Substitutions in a minibinder against a Bacteroides DnaA domain protein

The target is the chromosomal replication initiator DnaA C-terminal domain-containing protein from Bacteroides.

Target sequence: MCKSEIFAEILNLVGKETEVSTELILSSSKVTEVVDARSIVVFFLTEYGLYPEQIAALLHKTSASIRYLISTFESRKNTNKMIAIYLQNIRKSLANEC

Starting binder sequence: DLRSEAIQLLESARRLARRLRREHPGFGRAAEILENSINRVLAEARQKGVDPADLLERAERAFRKVQALVEEANQ

Backbone model:
């Protein structure tokens, strides 16, 4: 799967799982649930092998903002226990697509 | 019908999430976040144009997430 195809799939799966629209995930919204969803998208793209600069280009954000989301992700998981559940379900969905 | 079924399931999931928030303060934020997502789906369910089968699938996912959270809280 090419990088643009994996981006679209991850964005769609995260949007479905979190019930946060893909439009909101891509927006500049700083609402907690939206930022959590955006952080999960960034997490999976990083896990797929993209660097912050590549992710920034895909999301139309700065590399600094992507690095911030990466660096704060563990704290977000501790604050919102739903994130672990979201990750588990999204991993299952990604595995089933293969 | 499937829409009514989905709404009933979403309301049941919301009741469980509210109970979890009351009974397990350490899970209060997670339960609140889940309630917010359930409320977003409920708002869509009351509007025209949303596929009833899709609503039921989303309701079932919400209920499973509440159950998972309750199971974690009881460990």
């Amino acid at each position: 799967m090419c990088k643009s195809e994996i981006f679209a799939e991850i964005l769609n799966l995260v949007g479905k799982e979190t019930e946060v629209s893909t439009e909101l995930i891509l927006s500049s919204s700083k609402v907690t649930e939206v930022v959590d969803a955006r952080s999960i998208v960034v997490f999976f793209l990083t896990e797929y092998g993209l660097y912050p600069e590549q992710i920034a280009a895909l999301l139309h954000k700065t590399s600094a903002s992507i690095r911030y989301l990466i660096s704060t992700f563990e704290s977000r998981k501790n604050t919102n226990k739903m994130i672990a559940i979201y990750l588990q379900n999204i991993r299952k969905s990604l595995a089933n697509e293969c | 019908d499937l829409r009514s079924e989905a709404i009933q399931l979403l309301e049941s999931a919301r009741r469980l999430a509210r109970r979890l928030r009351r009974e397990h303060p350490g899970f209060g934020r997670a339960a609140e976040i889940l309630e917010n997502s359930i409320n977003r789906v409920l708002a869509e369910a009351r509007q025209k144009g949303v596929d009833p089968a899709d609503l039921l699938e989303r309701a079932e996912r919400a209920f499973r997430k509440v159950q998972a959270l309750v199971e974690e809280a009881n460990q």

Every structure and outcome described here is a computed prediction, and none has been measured.

The first candidate carries S37R, in the binder's second helix, and its predicted effect is to weaken binding greatly. Serine rests against target E19. Arginine adds a salt bridge there and hydrogen bonds to target Y86 and the T18 backbone, but binder N36 and R40 lose hydrogen bonds to target E33 and the E19 backbone, respectively. The long side chain may disturb its neighbours more than it helps.

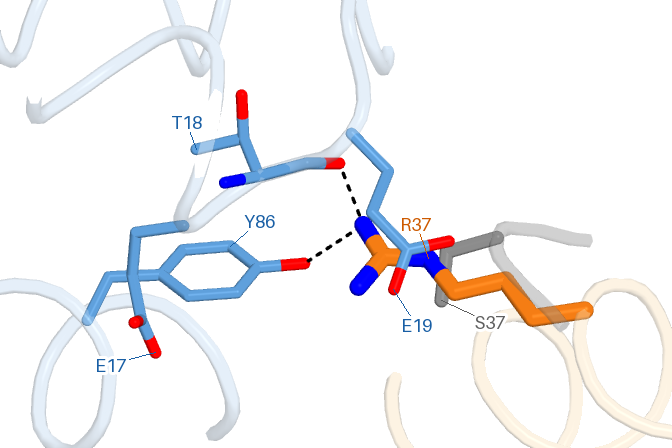
S37R beside target E17, T18, E19 and Y86, with the old side chain gray, the new one orange and target residues blue. Throughout, dashed lines are the polar contacts of just the one model drawn; the discussion ignores those that don't recur across predictions.

The substitution modelled next is A68T, in the third helix, and it appears to enhance binding. Both side chains lie against target I85, and binder A30 gains contact with target M82. The slightly larger threonine may fit against I85 more snugly. This candidate becomes the parent.

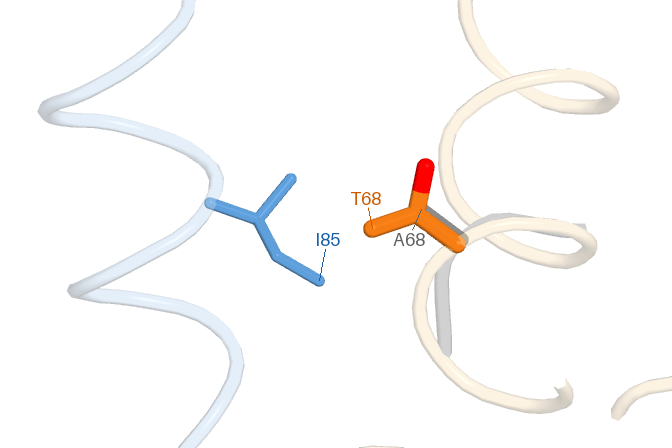
A68T beside target I85.

Under V41H, in the second helix, predicted affinity hardly moves. Packing against target E19 gives way to a hydrogen bond, while nearby polar contacts are both made and broken. The exchanges seem to cancel, and the parent keeps valine.

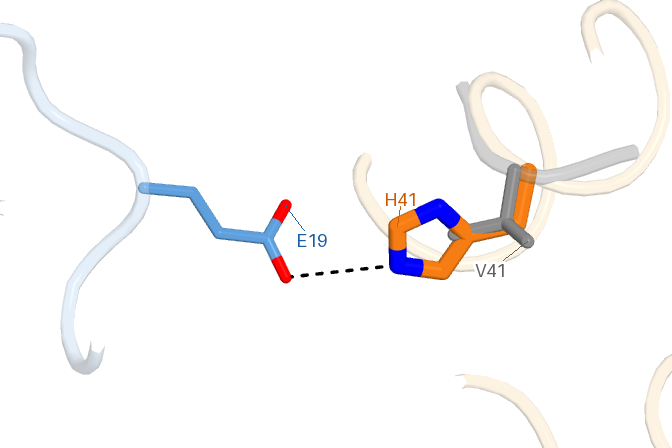
V41H beside target E19, with the old binder laid onto the new pose.

With R40M, in the same helix, the binder is expected to rank far below the parent. Arginine donates hydrogen bonds to the backbone of target T18 and E19 and forms a salt bridge with target E33. Methionine can do neither and finds no lasting contact, which probably explains the loss.

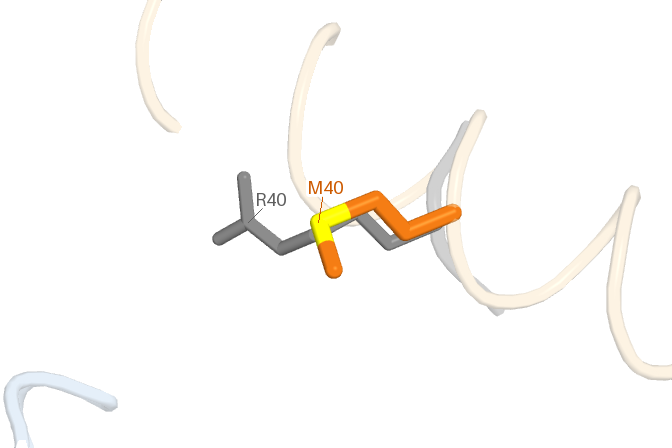
R40M, with the old binder laid onto the new pose and no target residue near enough to draw.

Per the model, A30N probably impairs recognition of the target severely. This second-helix alanine sits against target K81 and M82, and with asparagine the binder cannot be placed reliably. The space may be too tight for a larger, polar group.

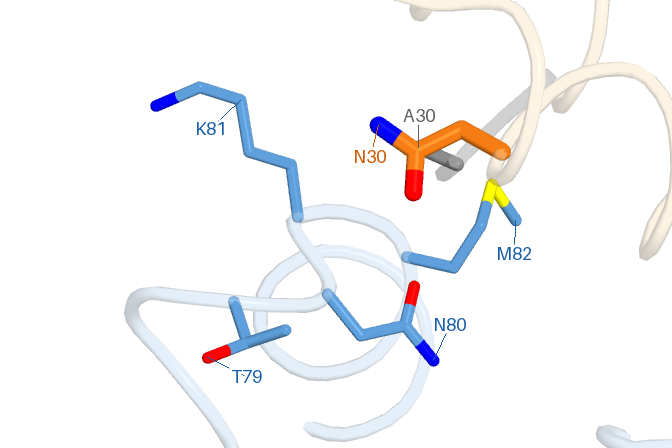
A30N beside target T79, N80, K81 and M82.

What N36R does to predicted binding is leave it much as it is. The second-helix asparagine hydrogen-bonds to target E33, and arginine forms a salt bridge with the same carboxylate. One donor apparently stands in for another, and the parent stays unchanged.

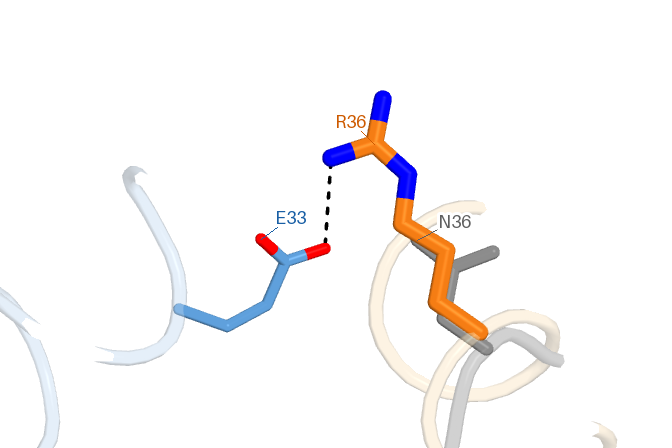
N36R beside target E33.

Modelled in this case is I33K, also in the second helix, and it appears to impair binding greatly. Lysine keeps the isoleucine's contacts with target E33 and N80 and adds a salt bridge to E33. The packing lost elsewhere is also lost, harmlessly, under N36R, so the contacts do not explain the result. One possibility is the cost of stripping water from a partly buried charge.

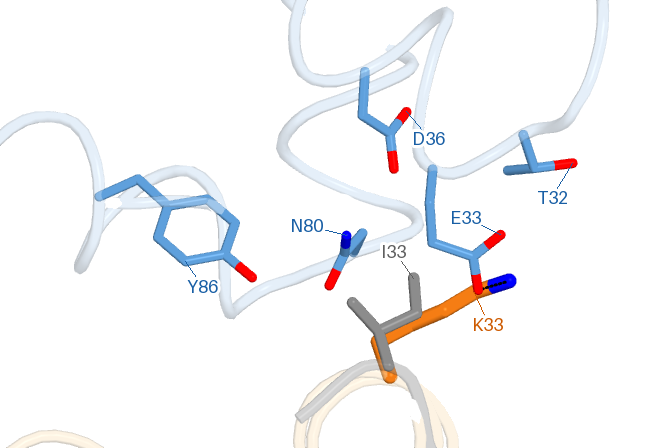
I33K beside target T32, E33, D36, N80 and Y86.

Under L69K, in the third helix, computed affinity falls steeply. Leucine lies on the nonpolar side chains of target M82 and I85. Lysine holds no consistent contact and the binder takes a different pose, suggesting that a charge is unwelcome on this patch.

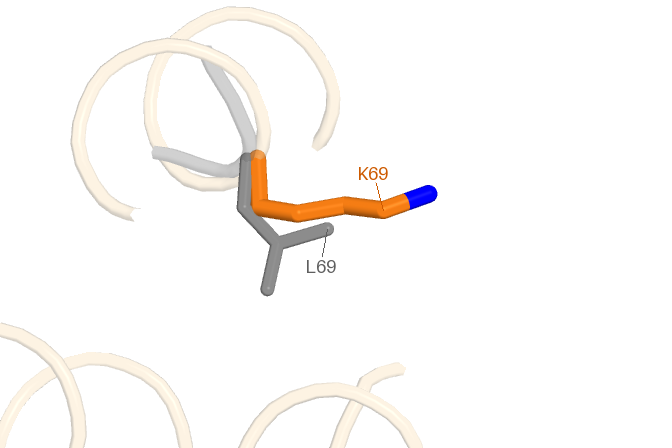
L69K, with the old binder laid onto the new pose and no target residue near enough to draw.

With L69F, the modelled binder likely ranks well below the parent. The leucine's fit against target M82 and I85 gives way to an uncertain placement of the whole binder. Hydrophobicity alone seems insufficient, and the two substitutions together suggest a need for leucine's size and shape.

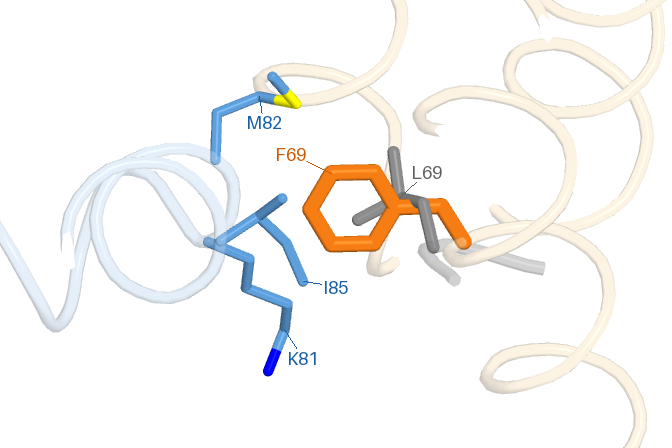
L69F beside target K81, M82 and I85.

According to the model, N36D probably does great harm to recognition. Asparagine donates a hydrogen bond to target E33, whereas aspartate yields no dependable complex. Its nearly identical shape and the tolerance of arginine here point to repulsion between carboxylates.

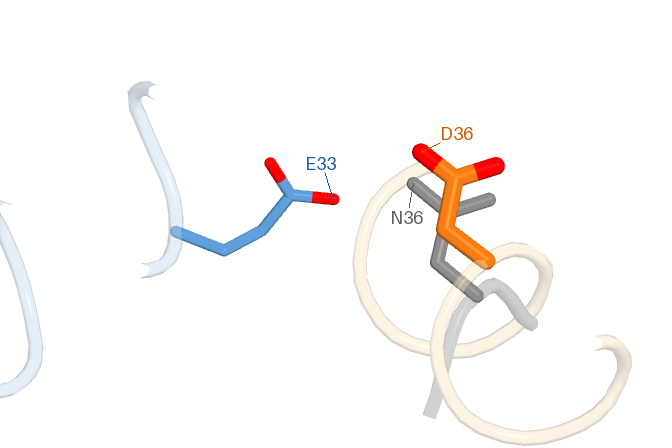
N36D beside target E33.

The predicted effect of E72S, in the third helix, is to leave binding about the same. Glutamate only grazes target I85, and serine makes no regular contact, so there seems little to lose. The substitution is not carried forward.

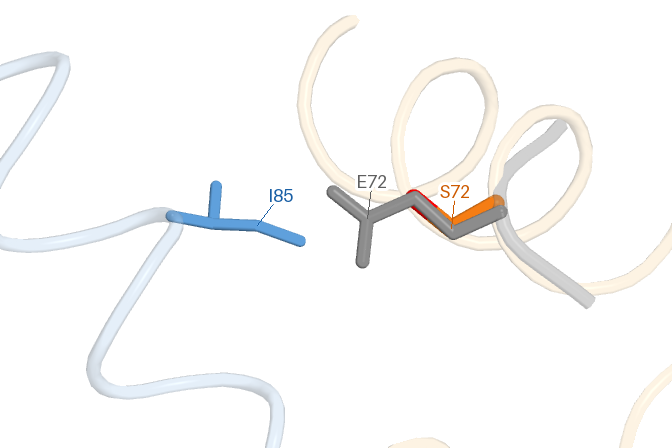
E72S beside target I85.

When I33F is modelled, binding appears essentially unaffected. The ring keeps the contacts with target E33 and N80 and reaches target D36, M82 and Y86, while binder R61 comes close to the like charge of target K16. That repulsion may offset the broader packing. The parent retains isoleucine.

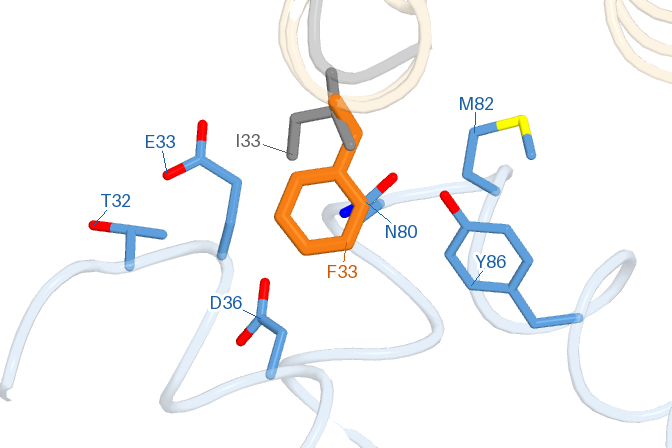
I33F beside target T32, E33, D36, N80, M82 and Y86.

Under R40G, expected affinity drops sharply. Glycine loses the arginine's bonds to target T18, E19 and E33 and puts nothing steady in their place. It may also loosen the helix, but helix-friendly methionine fares badly too, so the missing guanidinium group is the likelier cause.

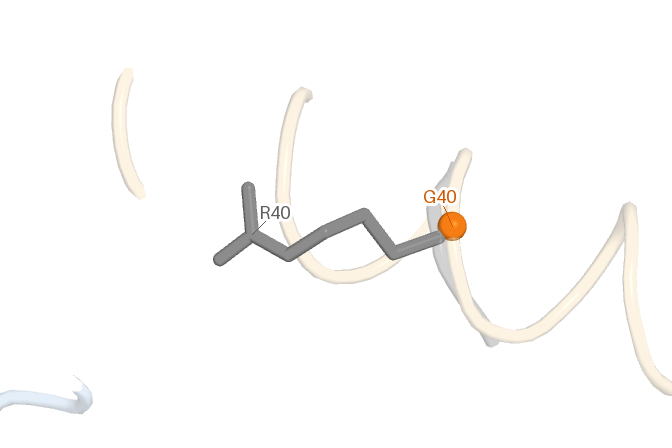
R40G, with the old binder laid onto the new pose and no target residue near enough to draw.

With R29G, in the second helix, the binder is predicted to rank below the parent. Arginine only brushes target T32 and T79, and glycine has no stable contact. Such light contacts explain little, and glycine's poor helix propensity may contribute.

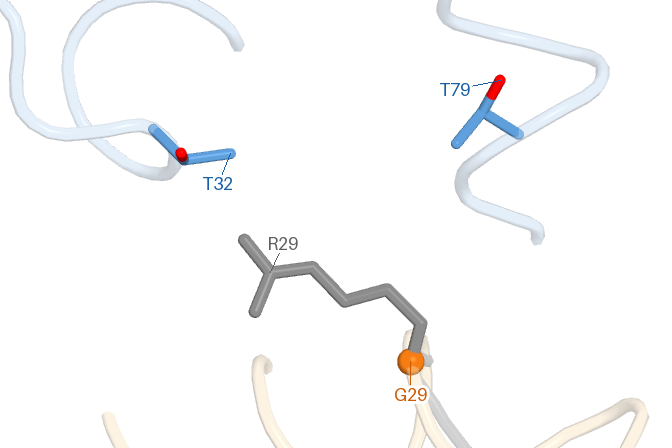
R29G beside target T32 and T79.

Per the model, K65Q, in the third helix, probably enhances recognition. Lysine forms a salt bridge with target E17, hydrogen-bonds to its backbone and lies against target M82, I85 and Y86. Glutamine hydrogen-bonds to both the backbone and side chain of E17 and keeps only the M82 packing. Meanwhile binder R61 moves its salt bridge from target E19 to E17. A neutral amide may sit more comfortably beside the nonpolar patch while R61 takes over the charge pairing. This candidate, which retains A68T, becomes the parent.

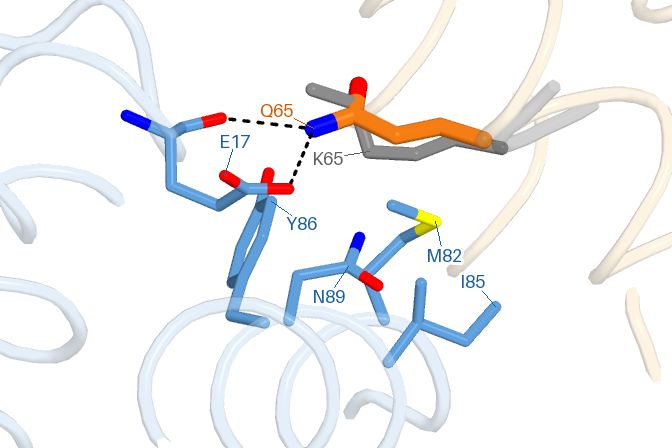
K65Q beside target E17, M82, I85, Y86 and N89.

What S37R does to the new parent's predicted binding is weaken it. Serine lightly touches target T18 and E19, while arginine leans on E19 and hydrogen-bonds to the backbone of target E17 and T18. Binder R40 loses its bonds to the target backbone, and binder N36 its bond to target E33. As before, the new arginine seems to compete with R40.

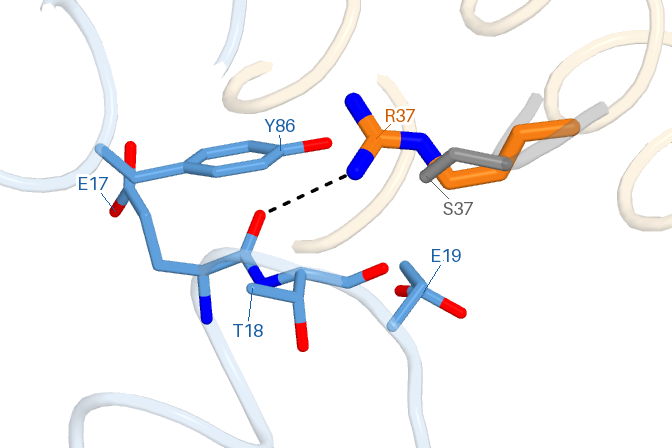
S37R beside target E17, T18, E19 and Y86.

Modelled here is R58M, in the third helix, and it appears to impair binding severely. Arginine forms a salt bridge with target E19, and with uncharged methionine no trustworthy arrangement emerges. That charge pair probably helps to position the binder.

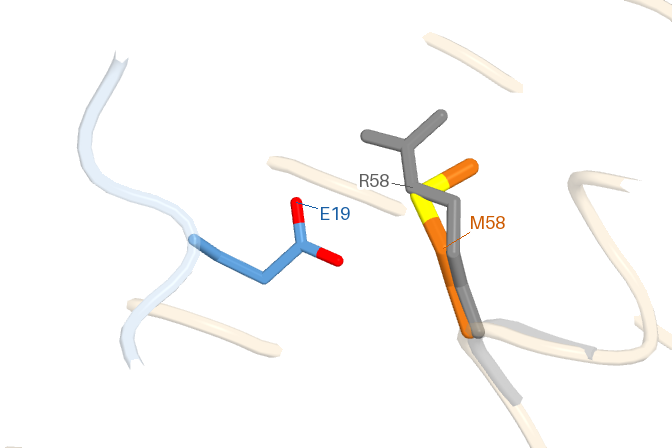
R58M beside target E19, with the variant laid onto the earlier design's pose.

The best design overall combines A68T and K65Q. It is predicted to bind far better than the starting binder, and its interface is modelled with confidence.

Final binder sequence: DLRSEAIQLLESARRLARRLRREHPGFGRAAEILENSINRVLAEARQKGVDPADLLERAERAFRQVQTLVEEANQ

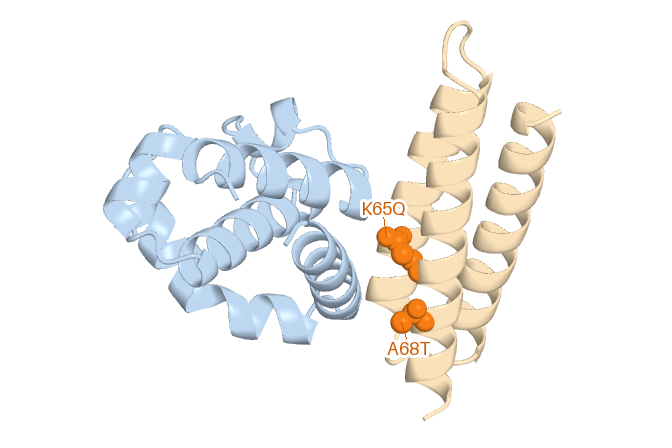
The whole final complex, with the target pale blue, the binder pale orange and the side chains that differ from the start as orange spheres.

The predictions favor a binder that meets the target's acidic residues with well-placed hydrogen-bond donors. Arginine is preferred at binder position 40, linking the target's T18 and E19 backbone to E33, and at position 58, opposite target E19. Glutamine does better than lysine at position 65, where it shares target E17 with binder R61. Position 36 accepts asparagine or arginine facing target E33. Against target K81, M82 and I85, close fit is favored, with a small alanine at binder position 30, threonine at 68 and leucine at 69. Binder position 33 accepts either nonpolar isoleucine or phenylalanine, and positions 41 and 72 tolerate the substitutions tried.

The predictions disfavor an acid at binder position 36, lysine at 33 or 69, phenylalanine at 69, asparagine at 30, glycine at 29, arginine at 37 and the removal of R40 or R58. An added salt bridge or wider contact is not in itself a predicted gain on this target, where the improvements come from modest changes that leave the anchoring contacts in place.